# Designing a nanobody against a Rieske protein

The target is a Rieske 2Fe-2S domain-containing protein from Sulfolobaceae, possibly a single domain of it.

Target sequence: MPLRVRKSDIKVGEKKVFKDGEKEILVIYLGGNKFIAVNNKCPHLGCKLDKTGVIIREELICQCHFTHFSLSTGEPRKGATKKQLIIYKVNDKGDEIEVET

Starting nanobody: QVQLQESGGGLVQAGGSLRLSCAASAALSRIFIVGWYRQAPGKERAAAAAATGGGTTYAADSVKGRFTISRDNAKNTVYLQMNSLKPEDTAVYYCAALLRDDPDNTYWGQGTQVTVSS

Predicted starting complex, target first:
């Protein structure tokens, strides 16, 4: 079953973790109805991105090892890993979004 | 283009405290992320504590409650207050910064050794 998240649960500029079984999904609201969903676990060594992640210029930067990930593709651009950040598809359902995990 | 110089490392007994300083050659207002990273023998360099220019801070679970990052904008200096030190805190500690206007470059200091004896 896909994860469903109420849009009202996340403010503009906020990133918030939601559980989907044993997975943690980090949902980021960039404003303008633009929601990004990623795995909360940094692919390098598993740091939790809700705690370590910061966003600048369409990148999510994990502070644990200064790894930069593209928010559009999950591609690591700089830092300690070549592993890609998992980005989930987000579907707009009106008052909610649906995250395909 | 930014130089970072650490100081304040040294030898300390377990349970003791140290305060590390990181002097920056540029105004701290240009810095998006600044932090302290440590590398113990045989391990990867990893964050101990970091802060954004907006005041959001991060500390690794292993040091939460013991290490505090702070900054003095007038002196262009970032501090790491380390309390209740343990032998496992022994490492080379590096100051690192990412600039708002040049986020593609990470600047690192030379490192300062902290040794905690039992």

The target site combines hydrophobic strand residues (Val54, Ile56, Ile61, Phe66) with loops carrying Arg57, Gln63, Cys64, Arg77 and Lys78. Numbering is sequential along each chain and follows no antibody scheme.

All structures and changes in binding here are computed, not measured. Each step modifies the running best, initially the starting nanobody, which has no reliable placement on the target.

## Step 1

Q: What is Tyr58→Thr + Leu98→Ser, in CDR2 and CDR3, likely to do to binding?

A: Likely diminish it, so both are dropped. Neither design docks convincingly, so contacts cannot explain why.

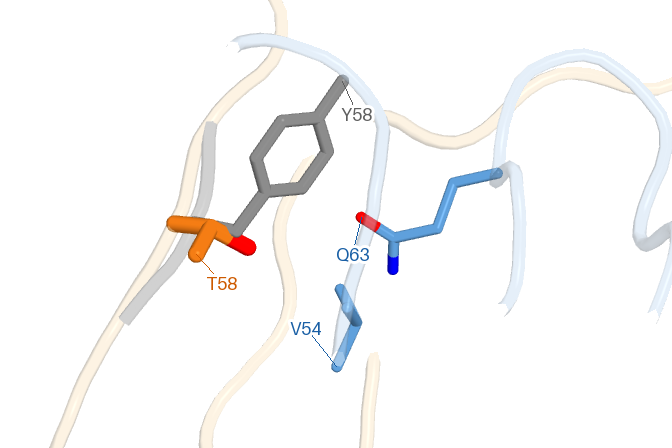
Tyr58→Thr (old side chain gray, new orange) near target Val54 and Gln63 (blue), with the old binder laid onto the new pose. In every panel, a dashed line is a polar contact in that particular model; a bond that most other predictions lack is treated as absent in the text.

## Step 2

Q: If Ala50→Ser + Tyr58→His were made in CDR2, would binding suffer?

A: No, it is predicted to hold steady. The placement remains uncertain, and the starting design stays.

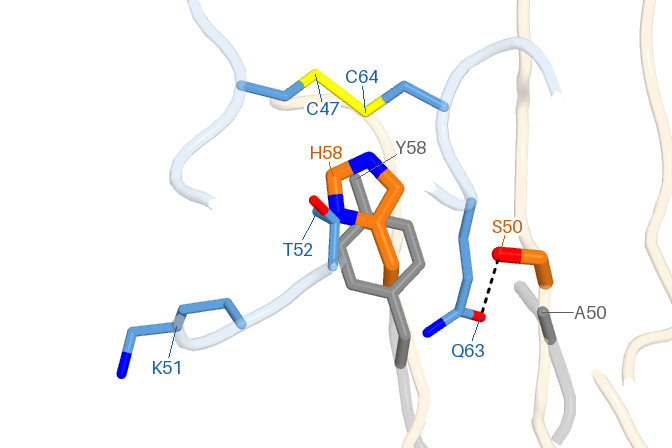
Ala50→Ser + Tyr58→His near target Lys51, Thr52, Gln63 and Cys64.

## Step 3

Q: How would you characterise the outcome of Ala51→Gly + Pro103→Thr, in CDR2 and CDR3?

A: Improved predicted binding, and a new running best. A credible pose appears, with Gly51 grazing target Gln63 and Thr103 against target Ile56. Both substitutions loosen the backbone, which may help the loops settle.

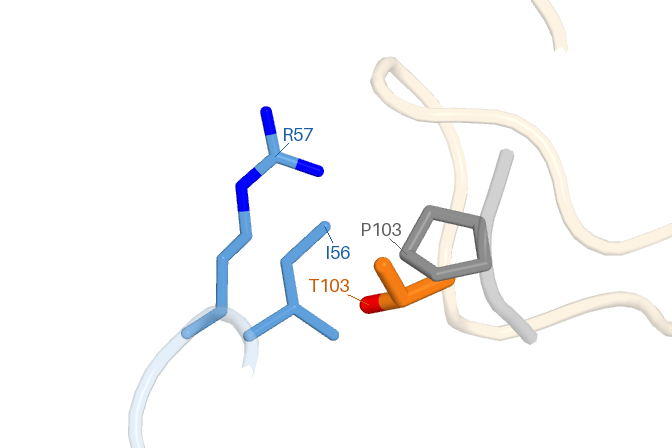
Pro103→Thr beside target Ile56 and Arg57.

## Step 4

Q: Phe32 in CDR1 rests on target Val54, Ile55 and Ile56, while Asp104 in CDR3 has a backbone hydrogen bond to target Lys78. Is Phe32→Leu + Asp104→Leu beneficial, detrimental or neutral?

A: Detrimental in the prediction, and not kept. The pose becomes uncertain. Losing an acid near target Arg77 and Lys78 may be responsible, though this pair cannot separate the two effects.

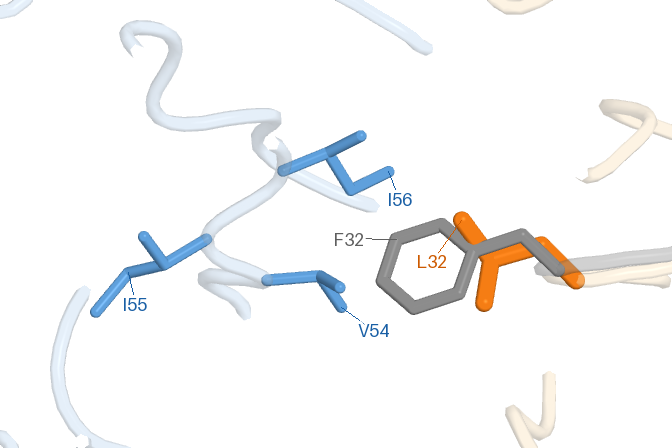
Phe32→Leu beside target Val54, Ile55 and Ile56.

## Step 5

Q: Ala96 in CDR3 sits against target Phe66. Is it true, as my colleague thinks, that Ala96→Met binds more poorly than the running best?

A: Yes, predicted binding is far poorer, so alanine stays. No dependable pose remains, suggesting that methionine is too long for the space beside that ring.

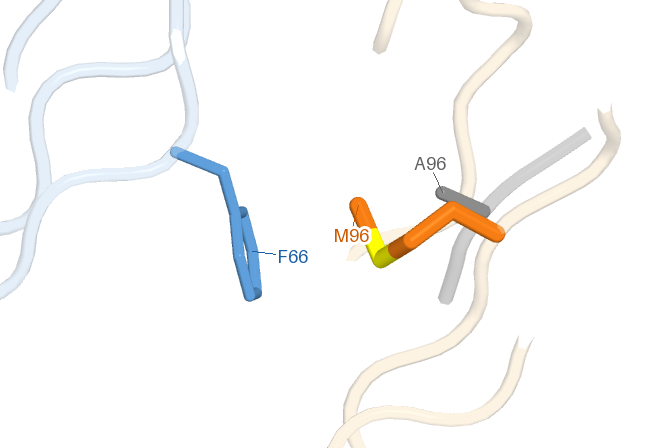
Ala96→Met beside target Phe66.

## Step 6

Q: Ile33 in CDR1 touches target Val54, Ile61 and Phe66, sharing the last with binder Ala96. True or false: Ile33→Phe + Ala96→Ser would boost affinity?

A: False; computed affinity falls sharply, and the pair is discarded. The binder loses its clear placement. Phenylalanine may crowd the hydrophobic patch, serine may bury an unpaired hydroxyl, or both.

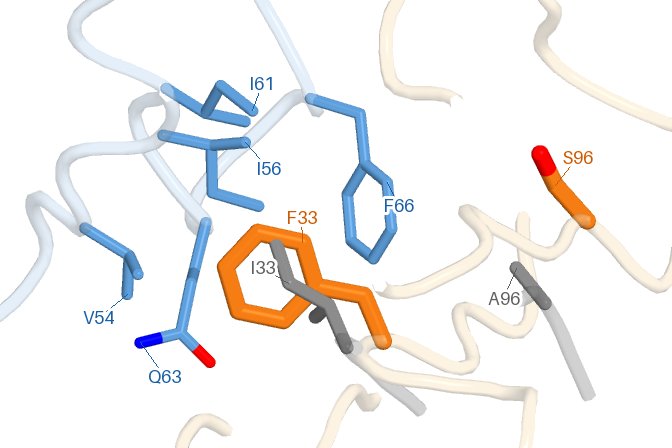
Ile33→Phe + Ala96→Ser near target Val54, Ile61 and Phe66.

## Step 7

Q: In CDR3, Arg100 has a backbone hydrogen bond to target Arg57, which binder Asp102 just brushes. What is Arg100→Glu + Asp102→Asn likely to do?

A: Likely nothing, and the running best stands. Both contacts persist, probably because neither depends much on side-chain charge.

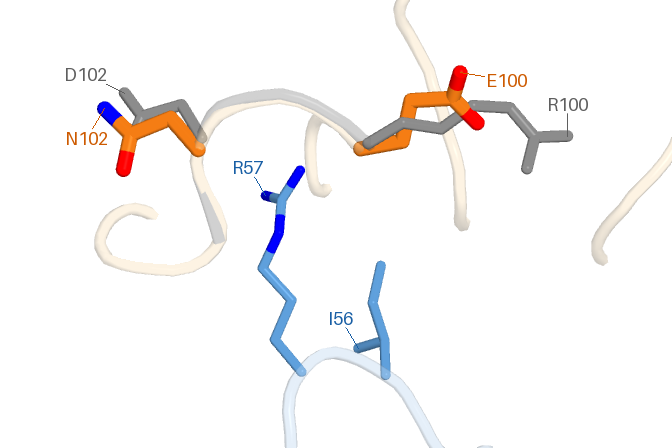
Arg100→Glu + Asp102→Asn near target Ile56 and Arg57.

## Step 8

Q: Ile33 lies on the target's hydrophobic patch, and Thr106 in CDR3 meets target Phe66. Would binding suffer with Ile33→Asp + Thr106→Met?

A: Yes, it is predicted to suffer greatly, so neither is kept. The variant has no trustworthy pose. Burying aspartate's charge among hydrophobic residues is a plausible cause, though methionine may contribute.

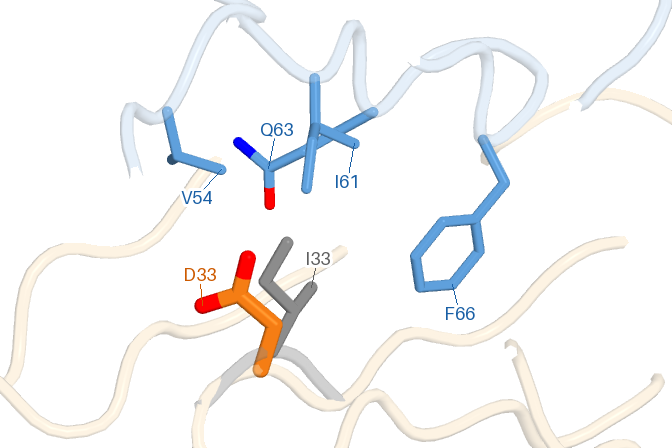
Ile33→Asp near target Val54, Ile61, Gln63 and Phe66, with the variant laid onto the earlier pose.

## Step 9

Q: Phe32 covers target Val54 through Ile56, and binder Thr103 also touches that isoleucine. How would you describe the outcome of Phe32→Leu + Thr103→Pro?

A: Essentially unchanged predicted binding, so the running best stays. Leu32 holds target Val54 and Ile56, and Pro103 meets target Ile56 and Arg57. Nearby gains and losses, including the loss of binder Arg100's hydrogen bond, may cancel out. Tolerance of leucine here points to Asp104→Leu as the likelier problem in step 4.

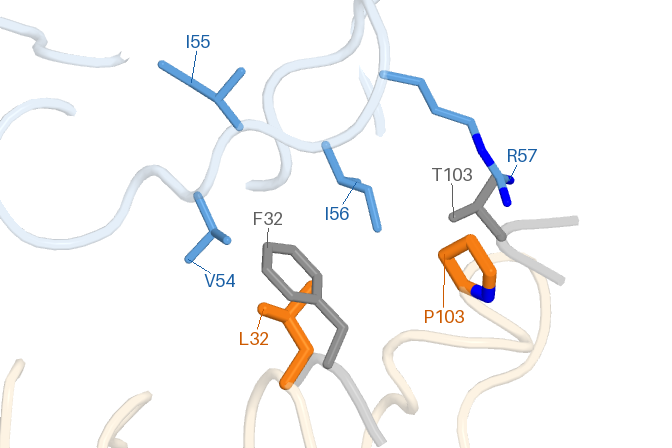
Phe32→Leu + Thr103→Pro near target Val54, Ile55, Ile56 and Arg57.

## Step 10

Q: Arg100 has its backbone hydrogen bond to target Arg57. Which label fits Arg100→Tyr: beneficial, detrimental or neutral?

A: Neutral, as modelled, and arginine stays. Tyrosine keeps the bond, as glutamate does, so the backbone seems to be what counts here.

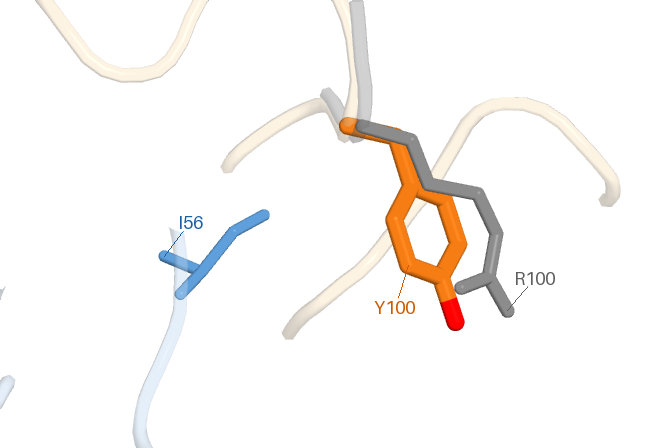
Arg100→Tyr near target Ile56.

## Step 11

Q: Phe32 lies along target Val54 through Ile56, while Asn105 in CDR3 has no lasting contact. My colleague expects Phe32→Tyr + Asn105→Phe to bind more poorly than the running best. Do you agree?

A: Yes, the prediction sides with your colleague, and both are dropped. The placement turns doubtful. Tyrosine's hydroxyl may suit the hydrophobic surface poorly, or the new phenylalanine may disturb CDR3.

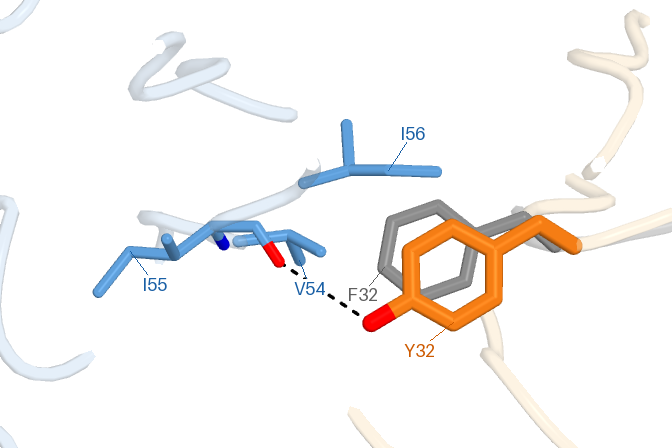
Phe32→Tyr beside target Val54, Ile55 and Ile56.

## Step 12

Q: Tyr58 contacts target Thr52, Gln63 and Cys64, and binder Thr106 contacts target Phe66. True or false: Tyr58→Trp + Thr106→Glu would raise affinity?

A: True, predicted affinity rises, and both are carried forward. Trp58 keeps those neighbours, reaches target Lys51 and hydrogen-bonds to target Gln63, while Glu106 still meets target Phe66. Binder Thr103 gains a hydrogen bond to target Arg57, but framework Glu44 and Ala47 lose theirs to the target. The broader indole ring is a plausible source of the gain, though it is not tested alone.

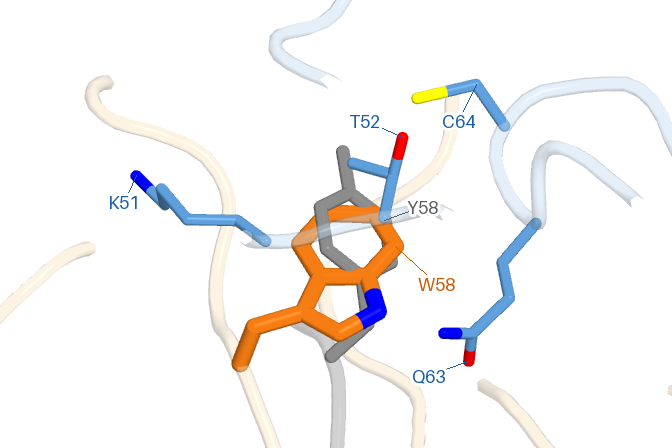
Tyr58→Trp beside target Lys51, Thr52, Gln63 and Cys64.

## Step 13

Q: Thr103 now rests on target Ile56 and Ile61, with hydrogen bonds to target Arg57 and His68. What would Thr103→Val likely do?

A: Likely nothing, so threonine stays. Valine only skims those residues, and binder Arg100 loses its hydrogen bond. The contacts do not explain why this costs so little.

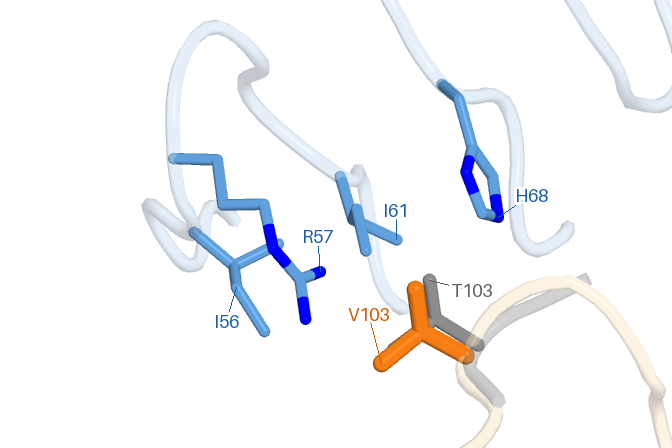
Thr103→Val near target Ile56, Arg57, Ile61 and His68.

## Step 14

Q: Ile33 now touches target Val54, Ile61, Gln63 and Phe66. If Ile33→Thr were made, would binding suffer?

A: No, predicted binding actually improves, giving a new running best. Thr33 retains only target Val54 and Gln63, and binder Trp58 and Thr103 lose their hydrogen bonds to target Gln63 and His68 respectively. Contacts therefore do not account for the gain. A small, uncharged side chain may simply fit more easily, consistent with the setbacks involving phenylalanine and aspartate.

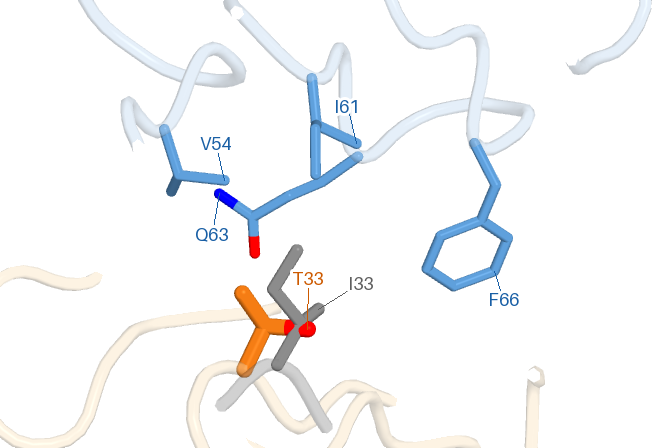
Ile33→Thr near target Val54, Ile61, Gln63 and Phe66.

## Step 15

Q: Phe32 now sits on target Val54 and Ile56, while Asp101 in CDR3 has no consistent partner. How would you characterise Phe32→Leu + Asp101→Arg?

A: Improved binding in the model, and both join the running best. Leu32 keeps the same partners, and Arg101 brushes target Arg57. Binder Trp58 regains its hydrogen bond to target Gln63, and Thr103 settles against target Ile61. Arginine meeting arginine offers no obvious attraction, so the benefit may come from small loop adjustments, with neither substitution clearly responsible.

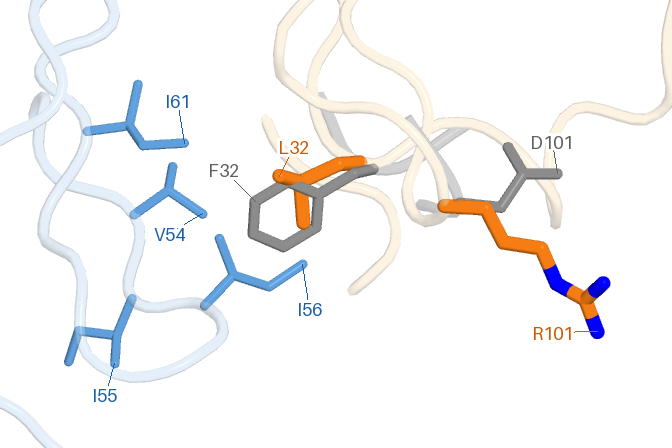
Phe32→Leu + Asp101→Arg with target Val54, Ile55, Ile56 and Ile61.

## Step 16

Q: Trp58 spans target Lys51, Thr52, Gln63 and Cys64, and binder Leu98 lies against target Ile61 and Phe66. Is Trp58→Phe + Leu98→Asp beneficial, detrimental or neutral?

A: Strongly detrimental by prediction, and rejected. No reliable pose survives. Aspartate would put a charge on the hydrophobic patch, and phenylalanine lacks tryptophan's hydrogen-bond donor, so either could contribute.

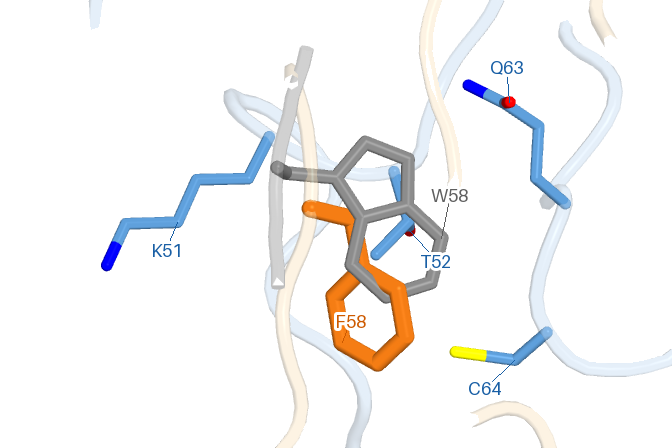
Trp58→Phe near target Lys51, Thr52, Gln63 and Cys64, with the variant laid onto the earlier pose.

## What this target wants from a binder

The best design comes from step 15 and carries Phe32→Leu + Ile33→Thr + Ala51→Gly + Tyr58→Trp + Asp101→Arg + Pro103→Thr + Thr106→Glu. It is predicted to bind far better than the start, through a confidently modelled interface.

Final sequence: QVQLQESGGGLVQAGGSLRLSCAASAALSRILTVGWYRQAPGKERAAAAAGTGGGTTWAADSVKGRFTISRDNAKNTVYLQMNSLKPEDTAVYYCAALLRRDTDNEYWGQGTQVTVSS

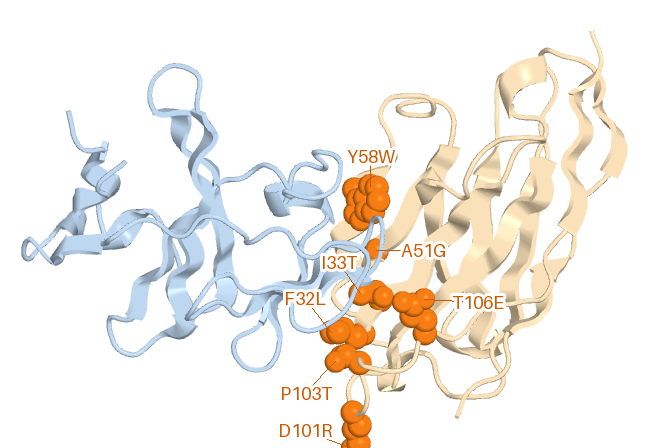
The whole final complex, with the target pale blue, the binder pale orange and side chains that differ from the start as orange spheres.

The predictions favor snug coverage of the target's hydrophobic strands. Target Phe66 is surrounded by binder Ala96, Leu98 and Glu106 and framework Tyr37 and Trp108. Position 96 appears to need a small side chain, and position 98 probably a hydrophobic one. In CDR1, leucine or phenylalanine at 32 covers target Val54 and Ile56, and compact, neutral threonine is preferred at 33.

Around that patch, the favored design has tryptophan at 58, hydrogen-bonded to target Gln63, and an acid at 104, which forms a salt bridge with target Arg77. Binder positions 100 and 103 also make contact but tolerate several side chains.

The predictions argue against bulk at 96. With less certainty, because the substitutions come in pairs, they also argue against an aromatic or acidic residue at 33, a polar or charged one at 98, and losing the acid at 104.